Client: My target is lysozyme: MMRISEKGITLIKEFEGCSLTAYPDPGTGGDPWTIGYGWTHSVDGKPVKPGMMIDEATAERLLNTGLVGYENDVSRLVKVKLTQGQFDALVSFAYNLGARTLSSSTLLRKLNAGDYAGAADEFLRWNKAGGKVLNGLTRRREAERALFLS

My starting design is an 89-residue minibinder: MSKKVLQKLLFAVDEILEKAKDEEPDIRELLKIPFHILQRALQRPDVDAEKVLKNVEIVVEPYSKVPKAKEFMKTLKKVFKEVLKKDKD

Backbone model:
Amino acid sequence: MMRISEKGITLIKEFEGCSLTAYPDPGTGGDPWTIGYGWTHSVDGKPVKPGMMIDEATAERLLNTGLVGYENDVSRLVKVKLTQGQFDALVSFAYNLGARTLSSSTLLRKLNAGDYAGAADEFLRWNKAGGKVLNGLTRRREAERALFLS
Amino acid sequence: MSKKVLQKLLFAVDEILEKAKDEEPDIRELLKIPFHILQRALQRPDVDAEKVLKNVEIVVEPYSKVPKAKEFMKTLKKVFKEVLKKDKD
């Protein structure tokens, strides 16, 4: 079973915001409350609630725990052999955009057809929100493609 | 309130983040939070833009105590107010 490497975690941390204090869910304005790098589940047996605080080490531990599902999703969806960098890039992609997005993507289709170079280029297409290109998404997709090709 | 307001805010945050990315590491890290919040909110089918904006303010408020962040936080709040005002007009 493949697991994300430190390079992949570093890439995710570079682009994900981290909050050491709990905040309400960005979409609902309430539950589920969020902490760390987007964590919404229990922290050491306690639900995330207003006023909860964690340290950086805990935030990273929660990130590693939260990545397991995405690692499993990538392993389930991909039907070809992957290098470590390819796996890391795909986990980062799924983490940012969702495993469902990866599942239905031309990126995955090309990858599973053995077209690694085409799949790498497909990362670059996922740089929009609301039909407009964002610098932050472009930089993230470029970093993911570079990791995929490394 | 429509997703267009959230899109406009995300575009503004993206521009501010781009200007800060290499020159002020502490501010760059702070700006990732509003970017993340807005990007994730736009991925959802049903989102309350007013609540999302309030959450952005809640999340970034503790960082307003960082001296370098105070002026930047004022700019961010001004941008949010301008975007919200234009959408209602």
């Amino acid at each position: 079973m493949m697991r994300i490497s430190e390079k992949g975690i570093t890439l995710i941390k570079e682009f994900e915001g981290c909050s050491l204090t709990a905040y309400p869910d960005p979409g609902t304005g309430g539950d589920p409350w969020t902490i760390g790098y987007g964590w919404t589940h229990s922290v050491d047996g306690k639900p995330v609630k207003p006023g909860m605080m964690i340290d950086e080490a805990t935030a990273e531990r929660l990130l590693n725990t939260g990545l397991v599902g995405y690692e499993n999703d990538v392993s389930r969806l991909v039907k070809v052999k992957l290098t470590q960098g390819q796996f890391d890039a795909l986990v980062s992609f799924a983490y940012n955009l969702g495993a469902r997005t990866l599942s239905s993507s031309t990126l995955l289709r090309k990858l599973n057809a053995g077209d690694y170079a085409g799949a790498a280029d497909e990362f670059l297409r996922w740089n929009k929100a609301g039909g407009k290109v964002l610098n932050g998404l472009t930089r993230r997709r470029e970093a993911e493609r570079a990791l995929f090709l490394s | 309130m429509s997703k267009k307001v959230l899109q406009k805010l995300l575009f503004a945050v993206d521009e501010i983040l781009e200007k800060a990315k290499d020159e002020e590491p502490d501010i760059r890290e702070l700006l990732k939070i509003p970017f993340h919040i807005l990007q994730r909110a736009l991925q959802r089918p049903d989102v309350d833009a007013e609540k999302v904006l309030k959450n952005v303010e809640i999340v970034v408020e503790p960082y307003s105590k960082v001296p370098k962040a105070k002026e930047f936080m004022k700019t961010l709040k001004k941008v949010f107010k301008e975007v919200l005002k234009k959408d209602k007009d």

How does it sit?

Consultant: The structures and outcomes here are computed predictions, likely but unverified by measurement. The binder's first helix lays Leu10 and Phe11 against target Leu134, with Asp14 alongside. Its second helix reaches target Glu16, Asn96 and Leu137, and its third lies along the target loop from Tyr23 to Gly29.

Client: The first mutant changes aspartate 14 to glutamate and isoleucine 37 to leucine. Asp14 touches target Leu134 and hydrogen-bonds to the Asn135 side chain and the Asn135 and Gly136 backbone. Binder Ile37 meets target Tyr23 and Pro26. What's the binding outcome?

Consultant: A large predicted reduction. No reliable pose emerges, so contacts cannot tell us which edit matters.

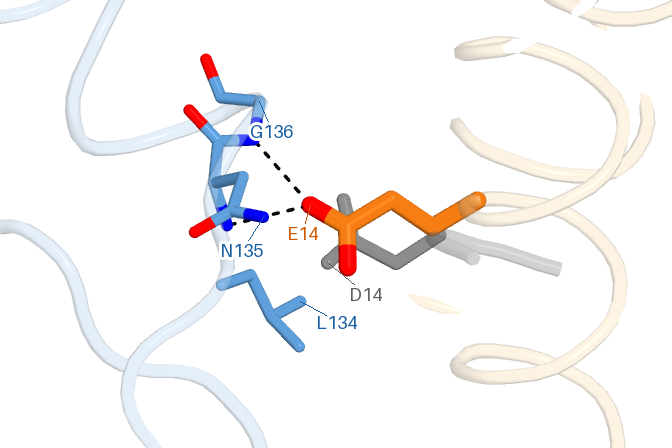
Aspartate 14 to glutamate near target Leu134, Asn135 and Gly136, with the old side chain gray, the new orange and the target blue. Here and below, any dashes link polar atoms that lie close in one sampled model; the text goes by what most predictions agree on, which may be fewer bonds.

Client: Is binding preserved if aspartate 14 to glutamate comes with phenylalanine 11 to tyrosine and valine 47 to isoleucine? Phe11 rests against target Lys132 and Leu134, while the binder's loop residue Val47 grazes target Gly27.

Consultant: No, it's predicted to fall. Tyr11 keeps the same partners, and Ile47 settles against target Gly27. The glutamate retains the backbone bonds but loses target Leu134 and the Asn135 side-chain bond. Its length may fit poorly, though no edit is isolated.

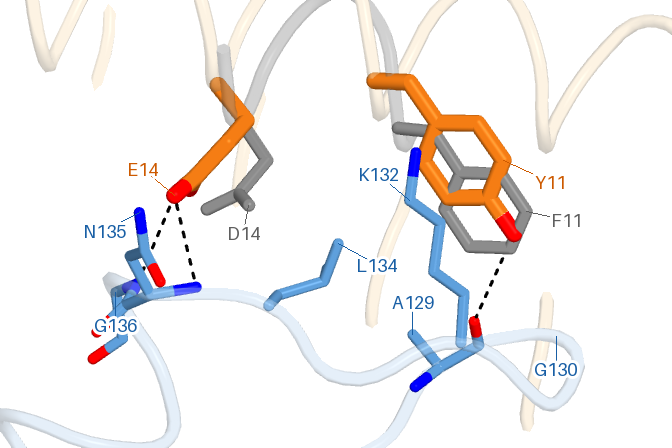
Aspartate 14 to glutamate and phenylalanine 11 to tyrosine, near target Lys132, Leu134 and Asn135.

Client: Binder Pro62 sits in a loop without lasting target contact. Is the proline 62 to asparagine mutant stronger or weaker than the running best?

Consultant: Weaker, by prediction. Asn62 also finds no partner, and hydrogen bonds appear elsewhere, so contacts don't explain it. Proline's rigidity may support the fold.

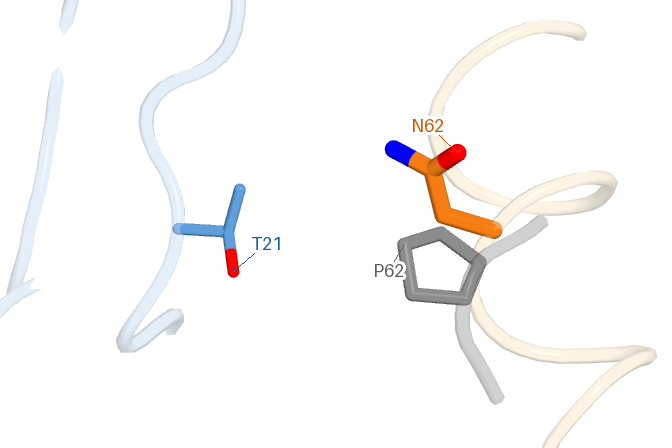
Proline 62 to asparagine, with target Thr21.

Client: Arg40, in the binder's second helix, hydrogen-bonds to target Tyr95's backbone. What comes of arginine 40 to glutamine?

Consultant: No meaningful predicted shift. Gln40 bonds to target Asn96's backbone instead, plausibly an even trade. The starting design remains the running best.

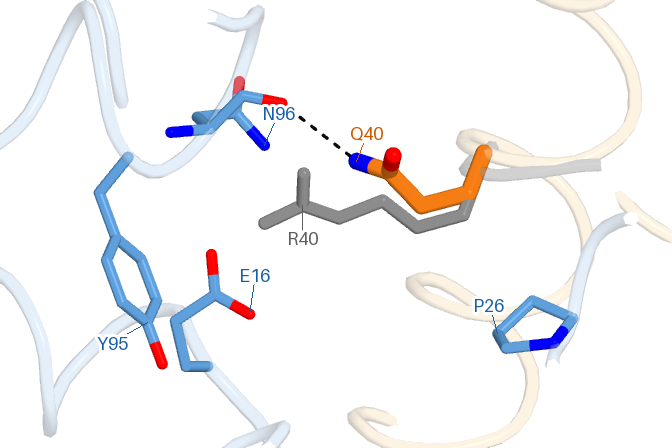
Arginine 40 to glutamine, near target Tyr95 and Asn96.

Client: Gln7, in the binder's first helix, touches target Gly130. Is binding preserved with glutamine 7 to leucine?

Consultant: Preserved and improved, the predictions say, so Leu7 is carried forward. It covers target Ala129 as well as Gly130, while binder Phe11 gains target Ala129 and Val133. A nonpolar side chain probably suits this small nonpolar patch.

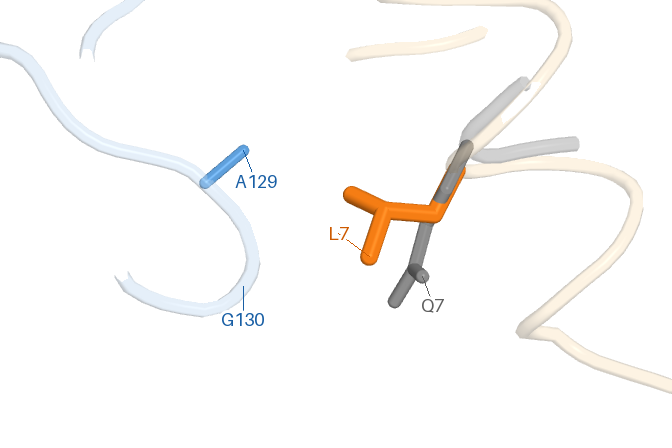
Glutamine 7 to leucine, near target Ala129 and Gly130.

Client: Further along that helix, Lys21 sits near target Arg139, both positive. Is lysine 21 to tyrosine stronger or weaker?

Consultant: Stronger, as modelled, and it joins the running best. Tyr21 lies against target Arg139, likely replacing repulsion with a favorable ring contact.

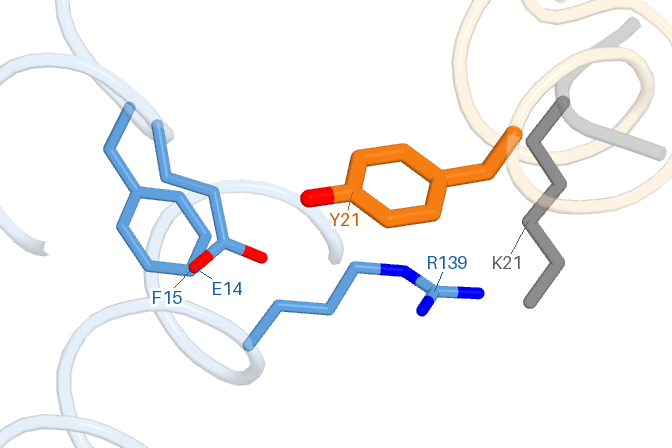
Lysine 21 to tyrosine, near target Glu14, Phe15 and Arg139.

Client: What's the outcome of aspartate 14 to leucine, at the position bonded to target Asn135 and Gly136?

Consultant: A large reduction in predicted binding. Leu14 touches only target Leu134, and binder Leu7 and Leu10 lose their contacts. Leucine's side chain cannot hydrogen-bond, suggesting that the aspartate anchors this helix.

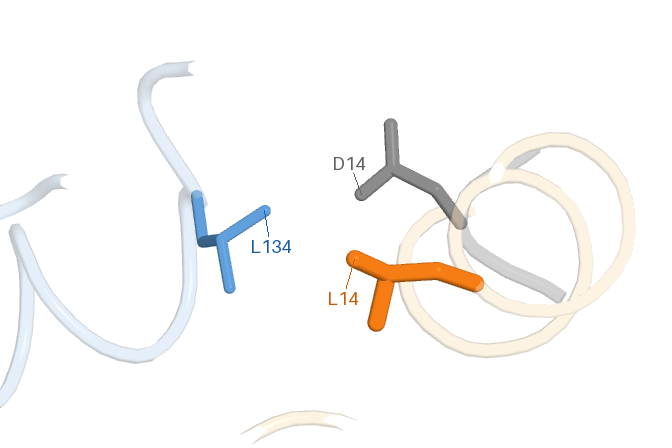
Aspartate 14 to leucine near target Leu134, with the old binder overlaid on the new pose.

Client: Does binding hold with leucine 7 to tryptophan and phenylalanine 11 to leucine? Leu7 covers target Ala129 and Gly130, and Phe11 spans target Ala129 and Lys132 through Leu134.

Consultant: No, it's expected to drop. Trp7 keeps only target Gly130, and Leu11 merely brushes target Leu134. Losing the broad phenyl ring may be the cost, but the bulky tryptophan could contribute.

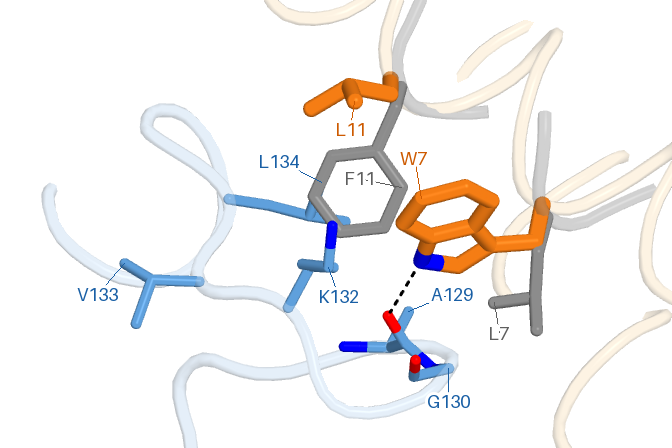
Leucine 7 to tryptophan and phenylalanine 11 to leucine, near target Ala129, Gly130 and Leu134.

Client: Now aspartate 14 to glutamate comes with arginine 40 to lysine. Asp14 holds target Asn135 and Gly136, and Arg40 currently binds target Glu16 as well as Tyr95. Stronger or weaker?

Consultant: Far weaker, by prediction. Both replacements keep their backbone bonds, but the bond to target Asn135's side chain and the Glu16 salt bridge disappear. Binder Phe11 and Phe35 also lose some packing. Either edit could be disturbing the fit.

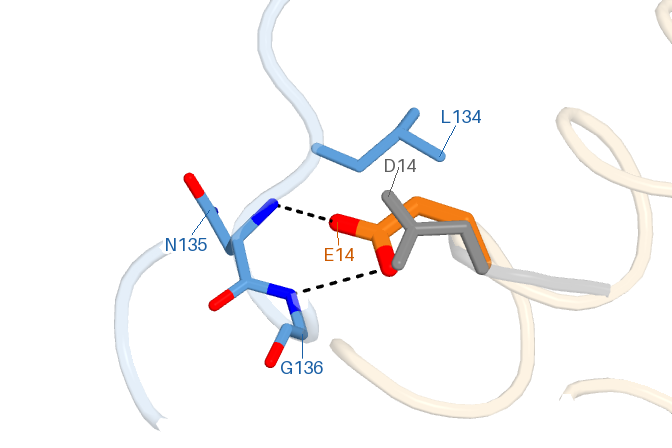
Aspartate 14 to glutamate, near target Leu134, Asn135 and Gly136.

Client: What comes of leucine 10 to phenylalanine, phenylalanine 11 to glutamine and phenylalanine 35 to leucine? All three touch target Leu134, and Phe35, from the second helix, also meets target Gly136 and Leu137.

Consultant: A large predicted loss. Phe10 adds target Ala129, but Gln11 retains only target Leu134, and binder Leu35 has no stable contact. The original aromatic cluster probably matters, though the edits' shares are unknown.

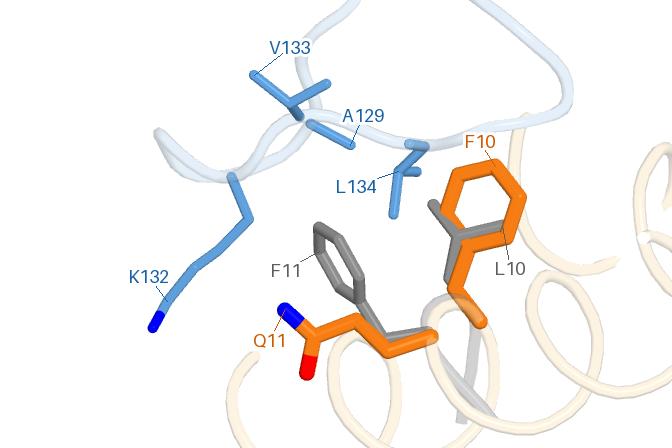
Leucine 10 to phenylalanine and phenylalanine 11 to glutamine, near target Ala129 and Leu134.

Client: The binder's loop residue Arg44 forms a salt bridge with target Asp25. Is binding preserved with arginine 44 to tyrosine?

Consultant: Yes, essentially preserved in the prediction, and the edit isn't kept. Tyr44 meets target Gly27, while binder Arg40 switches from target Glu16 to Asp25, perhaps compensating.

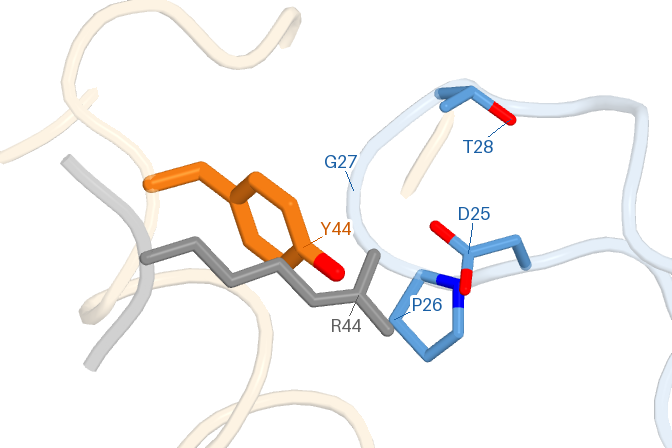
Arginine 44 to tyrosine, near target Asp25 and Gly27.

Client: Next are leucine 42 to tyrosine and asparagine 55 to serine. Leu42, in the second helix, has no regular target partner. Asn55, in the third, touches target Pro24 and bonds to Asp25's backbone. Stronger or weaker?

Consultant: Stronger, as computed, and both are kept. Tyr42 reaches target Ala129, while Ser55 bonds to target Pro24's backbone and touches Pro26. Binder Ile58 gains target Tyr23. Tyrosine's reach, a closer fit around serine, or both may help.

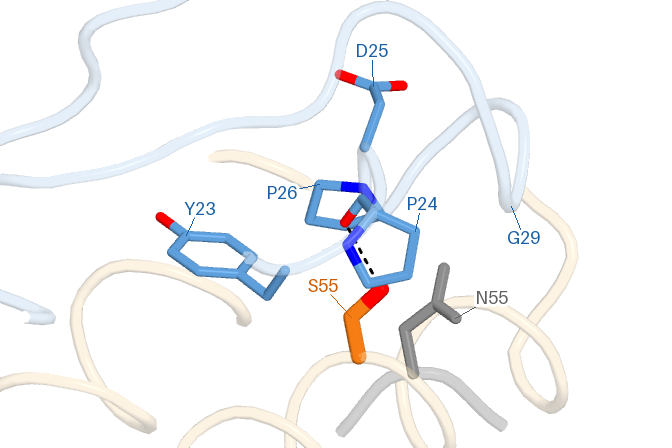
Asparagine 55 to serine, near target Pro24, Asp25 and Pro26.

Client: What's the outcome of histidine 36 to arginine, glutamine 43 to arginine and valine 52 to alanine? In the second helix, His36 bonds to target Glu16 and Gln43 to target Asn96's backbone. In the third, Val52 touches target Pro26.

Consultant: A predicted improvement, and all three are carried forward. Arg36 forms a salt bridge with target Glu16 and bonds to Tyr23. Arg43 bonds to target Thr101 and Leu97's backbone, and Ala52 makes a backbone hydrogen bond with target Pro26. Long, positive donors plausibly suit this polar region, but no edit earns the credit alone.

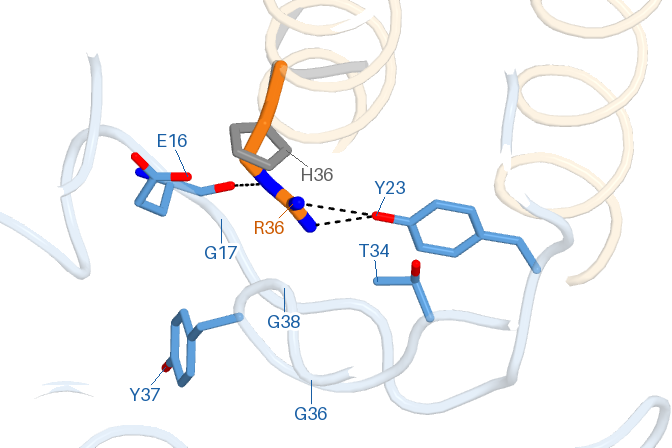
Histidine 36 to arginine, near target Glu16 and Tyr23.

Client: Is binding preserved with glutamate 18 to aspartate and lysine 51 to phenylalanine? Glu18, in the first helix, touches target Asn135 and pairs with Arg139. Lys51, in the third, bonds to target Thr28's backbone and touches Gly29.

Consultant: Yes, predicted binding is essentially unchanged, so neither is kept. Asp18 retains the salt bridge and bonds to target Asn135, while binder Asp14 loses its bond to that side chain. Phe51 spreads over the target loop, perhaps trading a hydrogen bond for packing.

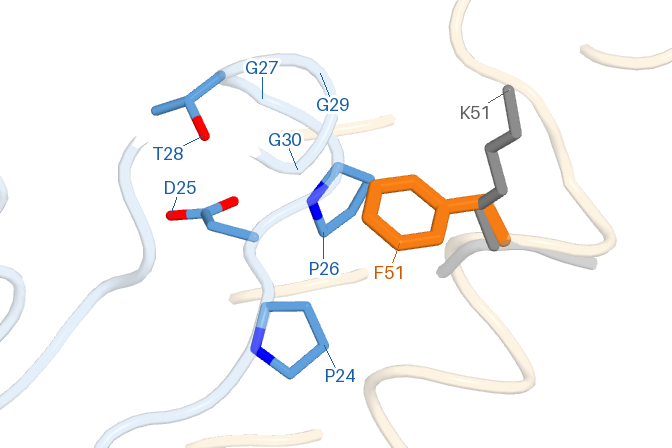
Lysine 51 to phenylalanine, along target Pro24 through Gly30.

Client: Is glutamate 18 to aspartate alone, beside target Asn135 and Arg139, stronger or weaker?

Consultant: Neither, it's modelled on par with the running best, which stands. The salt bridge survives, and Asp18 again takes over binder Asp14's bond to target Asn135. Either acid seems adequate.

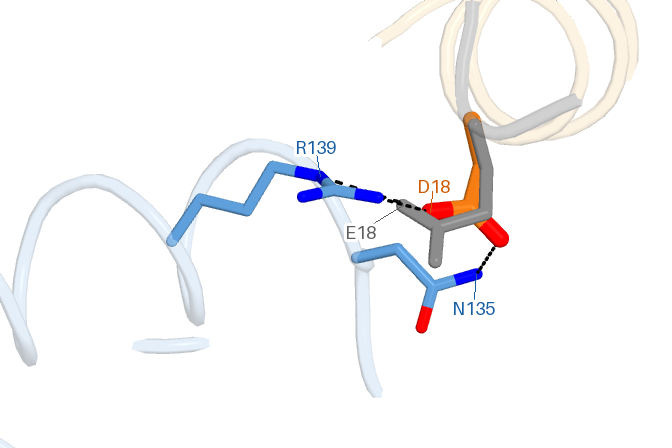
Glutamate 18 to aspartate, near target Asn135 and Arg139.

Client: And what comes of lysine 51 to phenylalanine alone, beside target Thr28 and Gly29?

Consultant: No meaningful predicted shift, so Lys51 stays. The ring contacts target Pro26, Thr28 and Gly29 without the hydrogen bond, apparently another even exchange.

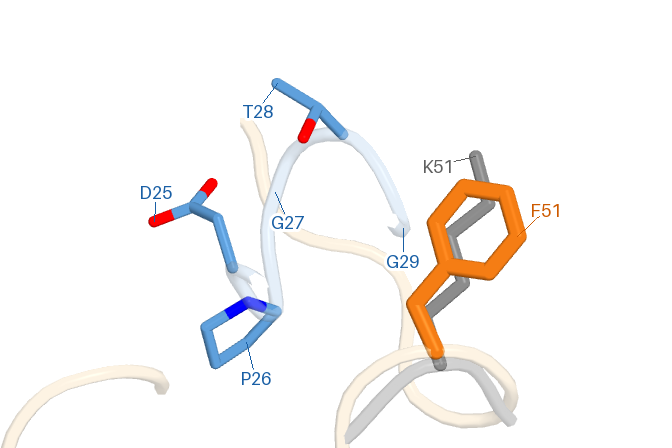
Lysine 51 to phenylalanine, near target Pro26, Thr28 and Gly29.

Client: Which design is best overall?

Consultant: The one carrying Leu7, Tyr21, Arg36, Tyr42, Arg43, Ala52 and Ser55. It is predicted to bind far better than the start, with a confidently modelled interface.

Its sequence is: MSKKVLLKLLFAVDEILEKAYDEEPDIRELLKIPFRILQRAYRRPDVDAEKALKSVEIVVEPYSKVPKAKEFMKTLKKVFKEVLKKDKD

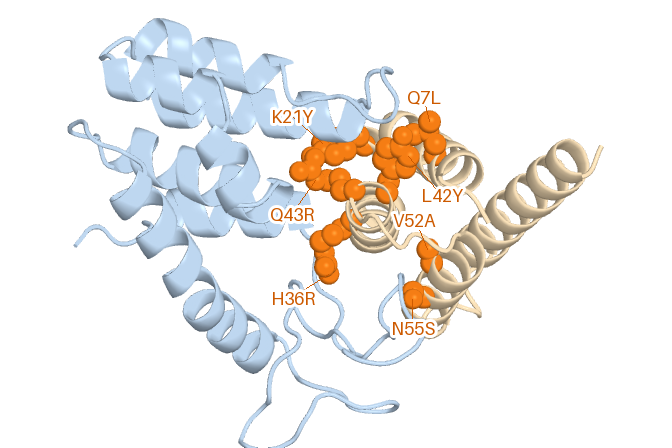
The final complex, with the target pale blue, the binder pale orange and side chains that differ from the start as orange spheres.

Client: What does this target want from a binder?

Consultant: The predictions favor aspartate at binder position 14, against the backbone of target Asn135 and Gly136. Around it they favor nonpolar cover from binder Leu7, Leu10, Phe11 and Phe35, over target Ala129 through Leu137. Facing target Arg139, they prefer tyrosine to lysine at position 21 and accept either acid at 18.

As grouped edits, they favor binder Tyr42 with a small Ser55, and Arg36 and Arg43 with a small Ala52. The arginines reach target Glu16 and Thr101, while the small residues sit by target Pro26. Binder positions 40, 44 and 51 tolerate glutamine, tyrosine and phenylalanine respectively, without gain.

They argue against leucine at 14 and asparagine in place of binder Pro62. Every mutant with glutamate at 14, or without Phe11 or Phe35, also fares worse, though always alongside other edits.